Interviewer: The target is a CGCGG family rSAM-modified RiPP protein: MSDTDTHDQTAEPITDEIHDNSWSANLEKPQYADDAELAVRDALVAIDHTTAGNHVNLVTHGDLGHPEEFLYDAIEREYGLDPEYVEQCGCGGHVTRVQVA

The starting nanobody, numbered sequentially, is: QVQLVESGGGLVQAGGSLRLSCAASGRTFEDLSFGWFRQAPGKEREFVAAIRWLFGITYYADSVKGRFTISRDNAKNTVYLQMNSLKPEDTAVYYCAAGKFLFFVSFDGSYAYWGQGTQVTVSS

Folding the sequences together gives this model.
């Protein structure tokens, strides 16, 4: 299968399943390394697929820099909440926790 | 503070198409996410489609995926629902809804503003 067989210009969403528990979303995949807009879009998709009472840890690629610089304003605007910075993992990624109501 | 007015409903044959419009006024169109819901007689209101403000991320009920498309036109302060390949089971009153800070785009309780509805009737 060649890449030319996929004509959809939209990247596939990070999940299409509802997560009925707390989970981690992997935003460190190669497609995110230089595409902060895609990382933000998929962060919103991850939050949207997390049920009430659970959280999602958004693990963003280290090459994007600190997530407060590109991610947090979008989350505050769309959900009205303050994301929690957790840590930078040994892989270099940054972990942000979003608690879903 | 925000008024929503739906239009474009009517009678259509099965297999046909309709485009619903939802004109928003009062507050800026920005920062609002929108949803379409529908209610058939004797049934609970159900989610049809939603579009977020940021990135225009869209969500669809399984029953309409591939047939319906939600879109927004910020210049006209209007949200659309293009309905193709209509079936008799799509017959319902369709409501436009809007809100901010939406955790659950498919839950009607998430939306603060509602239109009065437009009737769609699909005959066989």
């Amino acid at each position: 299968m060649s890449d030319t067989d996929t004509h959809d210009q939209t990247a596939e969403p990070i999940t299409d399943e509802i997560h009925d528990n707390s989970w981690s979303a992997n935003l460190e995949k190669p497609q995110y390394a230089d595409d902060a807009e895609l990382a933000v879009r998929d962060a919103l998709v991850a939050i949207d697929h997390t049920t009430a009472g659970n959280h999602v840890n958004l693990v963003t690629h280290g090459d994007l820099g600190h997530p407060e610089e590109f991610l947090y304003d979008a989350i505050e605007r769309e959900y009205g909440l303050d994301p929690e910075y957790v840590e930078q993992c040994g892989c270099g990624g940054h972990v942000t926790r979003v608690q879903v109501a | 503070q925000v008024q929503l007015v739906e239009s474009g409903g009517g009678l259509v044959q099965a297999g046909g198409s309709l485009r619903l419009s939802c004109a928003a006024s009062g507050r800026t169109f920005e920062d609002l996410s929108f949803g379409w819901f529908r209610q058939a007689p004797g049934k609970e209101r159900e989610f049809v489609a939603a579009i977020r403000w940021l990135f225009g991320i869209t969500y669809y009920a399984d029953s309409v995926k591939g047939r319906f498309t939600i879109s927004r036109d910020n210049a006209k302060n209007t949200v659309y629902l293009q309905m193709n390949s209509l079936k008799p089971e799509d017959t319902a009153v369709y409501y436009c809804a809007a809100g901010k800070f939406l955790f659950f785009v498919s839950f009607d309780g998430s939306y603060a503003y509602w239109g009065q509805g437009t009737q769609v009737t699909v005959s066989s």

How does it sit?

Designer: Its CDR2 loop lies against the target's helical residues from E37 to D48 and around E78, while CDR3 reaches Y79, L81 and V100. All structures and binding effects here come from computer models, not measurements.

Interviewer: Take the nanobody mutant F55V with L102Y. F55 packs against the target's E37, V40, R41 and L44, and L102 forms a backbone-to-backbone hydrogen bond with its E78.

Designer: The pair is predicted to be very harmful, and no reliable pose emerges. Valine may be too short for that patch, but either replacement could be responsible.

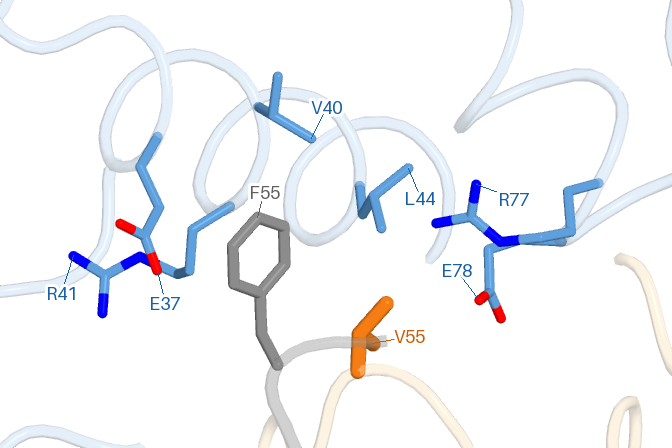
F55V near target V40, R41 and L44, with the old side chain gray, the new one orange and target residues blue. The close-ups each come from a single predicted structure, whose polar contacts are dashed; the text counts only contacts that most of the models share.

Interviewer: What about L102T, at that backbone bond, with F103L? F103 rests on the target's Y79, L81 and V100.

Designer: That is predicted to destabilize the complex greatly. T102 keeps the bond, but L103 loses target V100, while L54 leaves target A74 and F55 leaves L44. Packing seems to loosen across both loops.

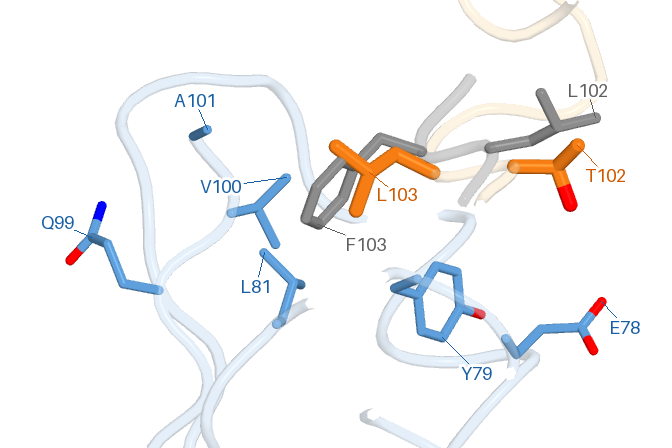
L102T and F103L with target E78, Y79, L81 and V100.

Interviewer: And F103Y with Y59H? Y59 packs and hydrogen-bonds with the target's D48.

Designer: The predicted effect is harmful. H59 preserves those contacts, but Y103 holds only target L81, and I57 loses R41. A hydroxyl may suit that greasy patch poorly.

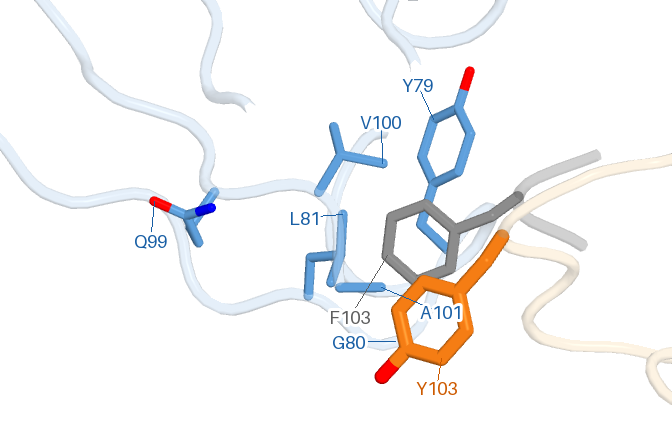
F103Y beside target Y79, L81 and V100.

Interviewer: Suppose F103Y comes with I57R. I57 touches the target's R41, L44 and V45.

Designer: Strong destabilization is predicted, with no dependable pose. Arginine would bring positive charge close to R41 and two nonpolar residues, a plausible mismatch.

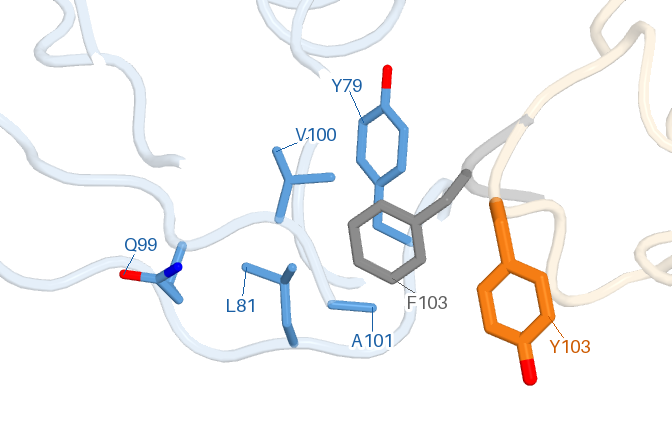
F103Y overlaid on the earlier pose, near target Y79, L81 and V100.

Interviewer: How about W53K and S106R? W53 only grazes the target's R77 and E78, and S106 has no steady partner.

Designer: Together they are predicted to be helpful, making this the running best. K53 packs on both residues and hydrogen-bonds to R77's backbone, R106 bonds to the target's D48 backbone, and R52 and L54 gain packing. Long, positive side chains probably suit this acidic surface.

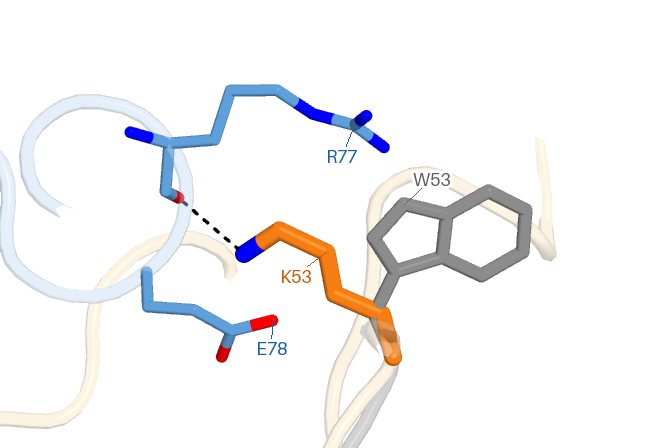
W53K with target R77 and E78.

Interviewer: From there, L54F and Y59F? L54 sits among the target's L44, A74, R77 and E78, its backbone bonded to E78. Y59 touches target D48 and H49.

Designer: This mutant is predicted to be severely harmful, and its placement is uncertain. A ring might crowd position 54, and F59 lacks the hydroxyl for bonding to D48.

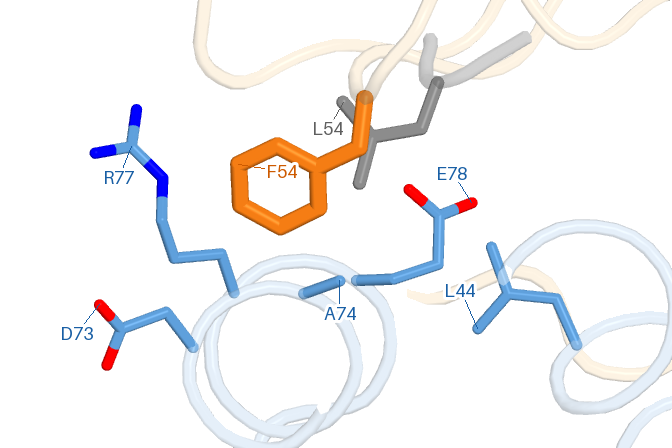
L54F among target L44, A74, R77 and E78.

Interviewer: R52 forms salt bridges with the target's D48 and E78. What if it becomes asparagine, alongside F55Q on the V40 patch?

Designer: The models predict major destabilization and settle on no pose. R52N removes the bridging charge, while F55Q makes a packing residue polar. Both could cost.

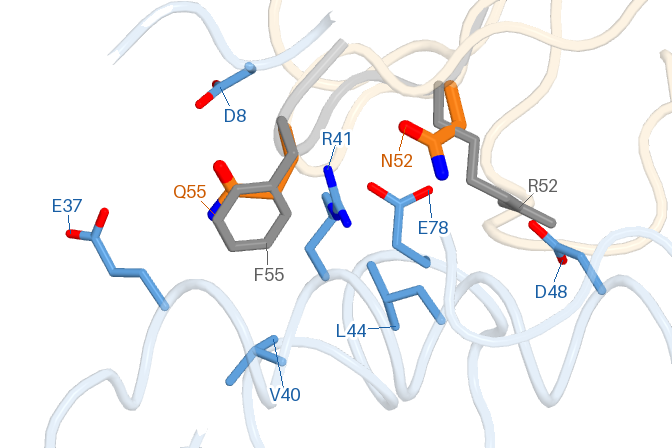
R52N and F55Q overlaid on the earlier pose, with target V40, L44, D48 and E78.

Interviewer: And F55N with E30D, where E30 just brushes the target's R77?

Designer: That is predicted to be very harmful, without a trustworthy pose. Since E30 contributes little contact, I suspect the loss of nonpolar bulk at 55.

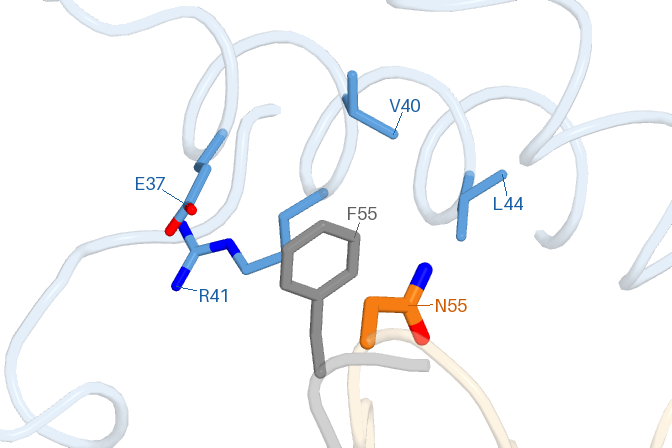
F55N overlaid on the earlier pose, near target E37, V40, R41 and L44.

Interviewer: Now F55L and F103L, on the target's V40 and L81 patches respectively?

Designer: They are predicted to stabilize the complex, and both enter the running best. L55 keeps target E37, V40 and R41, though not L44, and L103 keeps Y79, L81 and V100. Leucine evidently supplies enough nonpolar surface, but the contacts don't explain the gain. L102T now looks the likelier problem in the earlier F103L mutant.

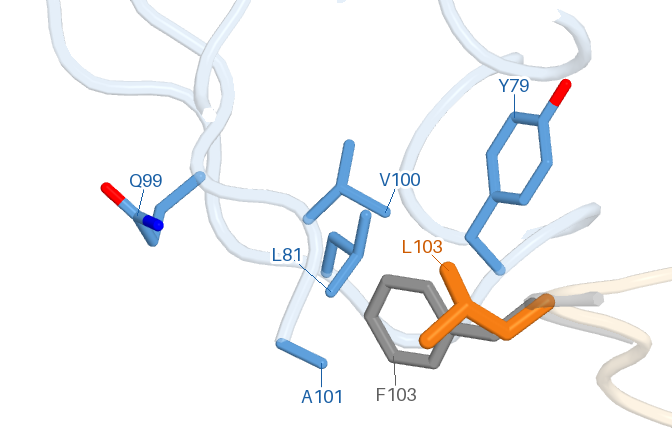
F103L against target Y79, L81 and V100.

Interviewer: What of I57L, by the target's R41, L44 and V45, with L102E, at the E78 backbone bond?

Designer: The prediction is heavily destabilizing, and no convincing pose appears. Glutamate near E78 could be repelled, though the altered branching at 57 may matter too.

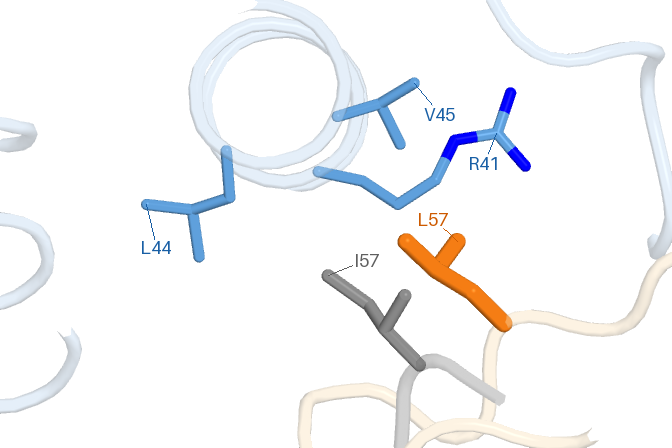
I57L near target R41, L44 and V45.

Interviewer: Take Y59M, at the target's D48 and H49, with L103I, at Y79, L81 and V100.

Designer: Great harm is predicted. M59 touches D48 without a hydrogen bond and I103 retains only L81, although F104 gains target A101. Both the missing bond and isoleucine's shape may contribute.

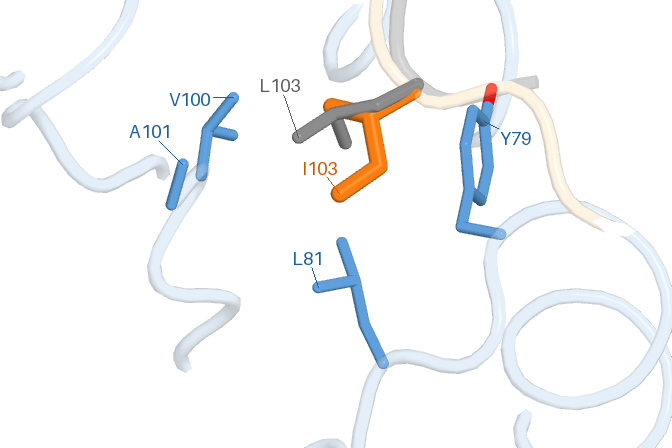
L103I with target Y79, L81 and V100.

Interviewer: And K53S, at the target's R77 and E78, with F101Y? F101 lies on target R77, Y79 and G80.

Designer: This mutant is predicted to be harmless but no better, so the running best stays. Y101 packs as before, S53 hydrogen-bonds to E78, and R106 bonds to target H49 and the D48 backbone. These bonds may offset lysine's lost contacts.

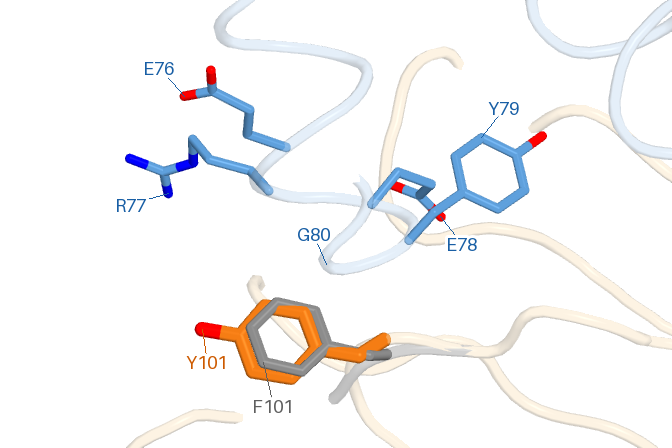
F101Y beside target R77, Y79 and G80.

Interviewer: How about L54T and F104Q? L54 touches the target's A74, R77 and E78, and F104 its A52 and V100.

Designer: The pair is predicted to be helpful and joins the running best. T54 packs on L44 and E78, keeping the backbone bond to E78 and adding a side-chain one. Q104 hardly meets the target, but V105 gains D48, and R106 bonds to D48's backbone and H49. Added polar contacts may outweigh the lost packing.

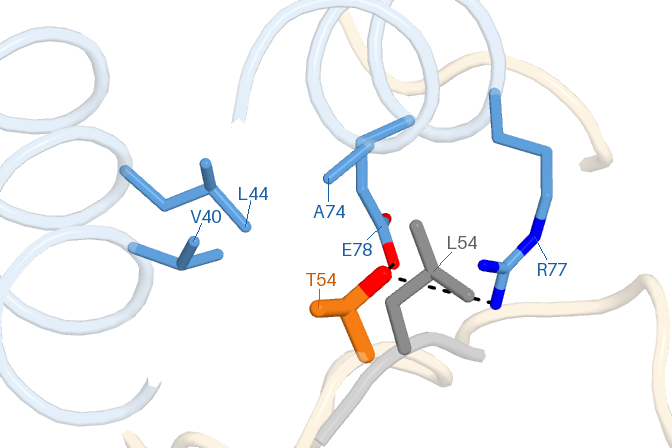
L54T with target L44, A74, R77 and E78.

Interviewer: Consider R52Y, at the D48 and E78 salt bridges, with L55I, at the target's E37, V40 and R41.

Designer: They are predicted to destabilize the complex sharply. Y52 hydrogen-bonds to target D48 and Y79 but cannot form salt bridges, and I55 only skims V40. Y59 and L102 lose their bonds, and new CDR3 backbone bonds to D48 apparently don't compensate.

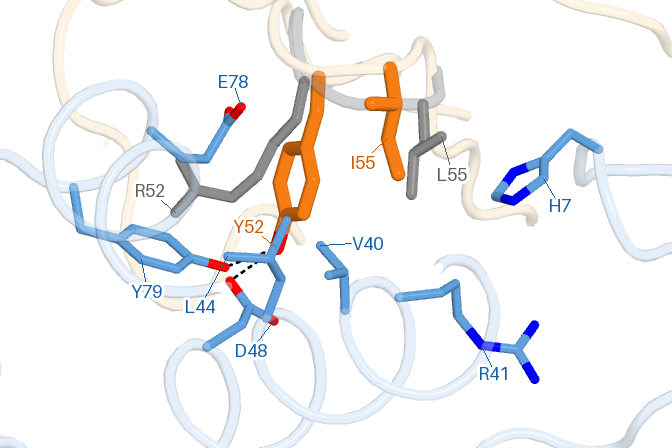
R52Y and L55I with target V40, R41, D48, E78 and Y79.

Interviewer: And R52H with K53S? Both old residues now form salt bridges with the target's E78.

Designer: That is predicted to be highly harmful. H52 merely packs on E78, S53 hydrogen-bonds to it, and L55 loses target E37 and R41. An earlier mutant tolerated K53S, so losing arginine is the likelier cause.

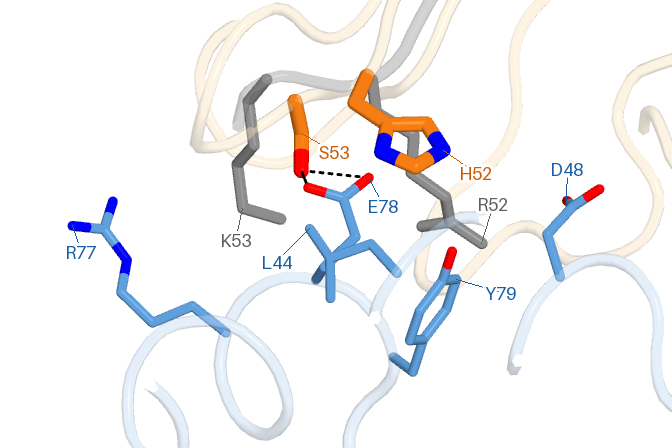
R52H and K53S near target D48, R77 and E78.

Interviewer: What about S33R and L102S? Both old residues hydrogen-bond to the target's E78, L102 through its backbone.

Designer: Severe destabilization is predicted, with no credible pose. Arginine may not fit where serine does, and leucine may help hold CDR3 in shape.

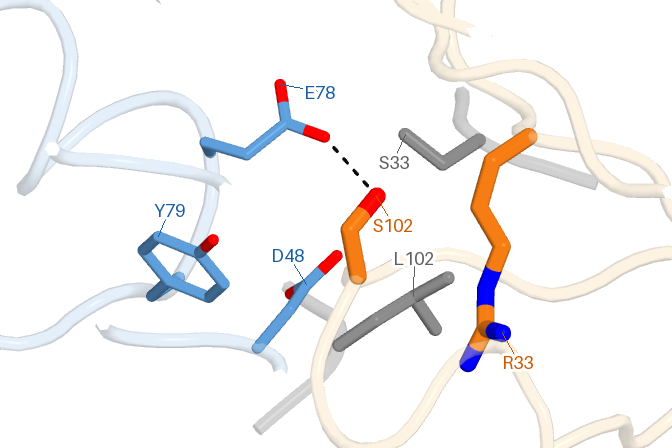
S33R and L102S with target D48, E78 and Y79.

Interviewer: And Y59E, at the target's D48 and H49, with F101W, at R77, Y79 and G80?

Designer: The mutant is predicted to be very harmful. E59 puts negative charge next to D48, and V105 and R106 lose their hold on that residue. W101 trades target R77 for E78. Repulsion is plausible, though tryptophan's bulk may contribute.

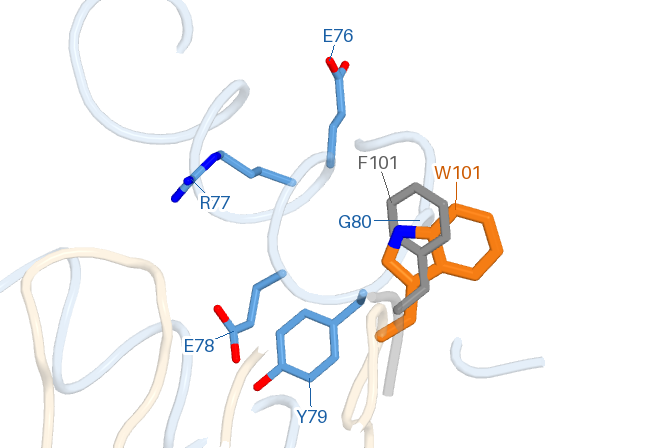
F101W near target R77, E78, Y79 and G80.

Interviewer: Which design comes out best?

Designer: The one carrying W53K, L54T, F55L, F103L, F104Q and S106R. It is predicted to be far more stable in complex than the start, with a confidently modelled interface: QVQLVESGGGLVQAGGSLRLSCAASGRTFEDLSFGWFRQAPGKEREFVAAIRKTLGITYYADSVKGRFTISRDNAKNTVYLQMNSLKPEDTAVYYCAAGKFLLQVRFDGSYAYWGQGTQVTVSS

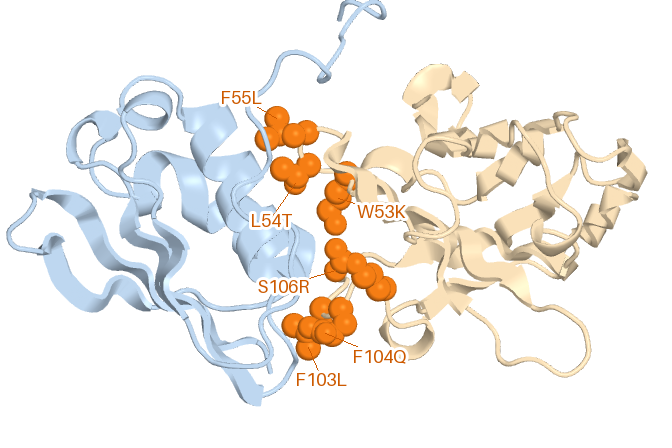
The final complex, with the target pale blue, the binder pale orange and side chains differing from the start as orange spheres.

Interviewer: So what does this target want?

Designer: The predictions favor positive charge and hydrogen-bond donors around its D48 and E78. On the nanobody, R52 bridges both, S33, K53 and T54 engage E78, and Y59 and R106 engage D48. Around that center they favor nonpolar packing: L55 and I57 against the target's helix around R41, F101 on Y79, and L103 on L81. L102 supplies a backbone bond to E78, and every mutant replacing it fares badly.

They disfavor losing R52, placing acid near D48, polar or beta-branched residues at 55, and tyrosine or isoleucine at 103. Because all replacements come in pairs, each single-position preference remains an inference.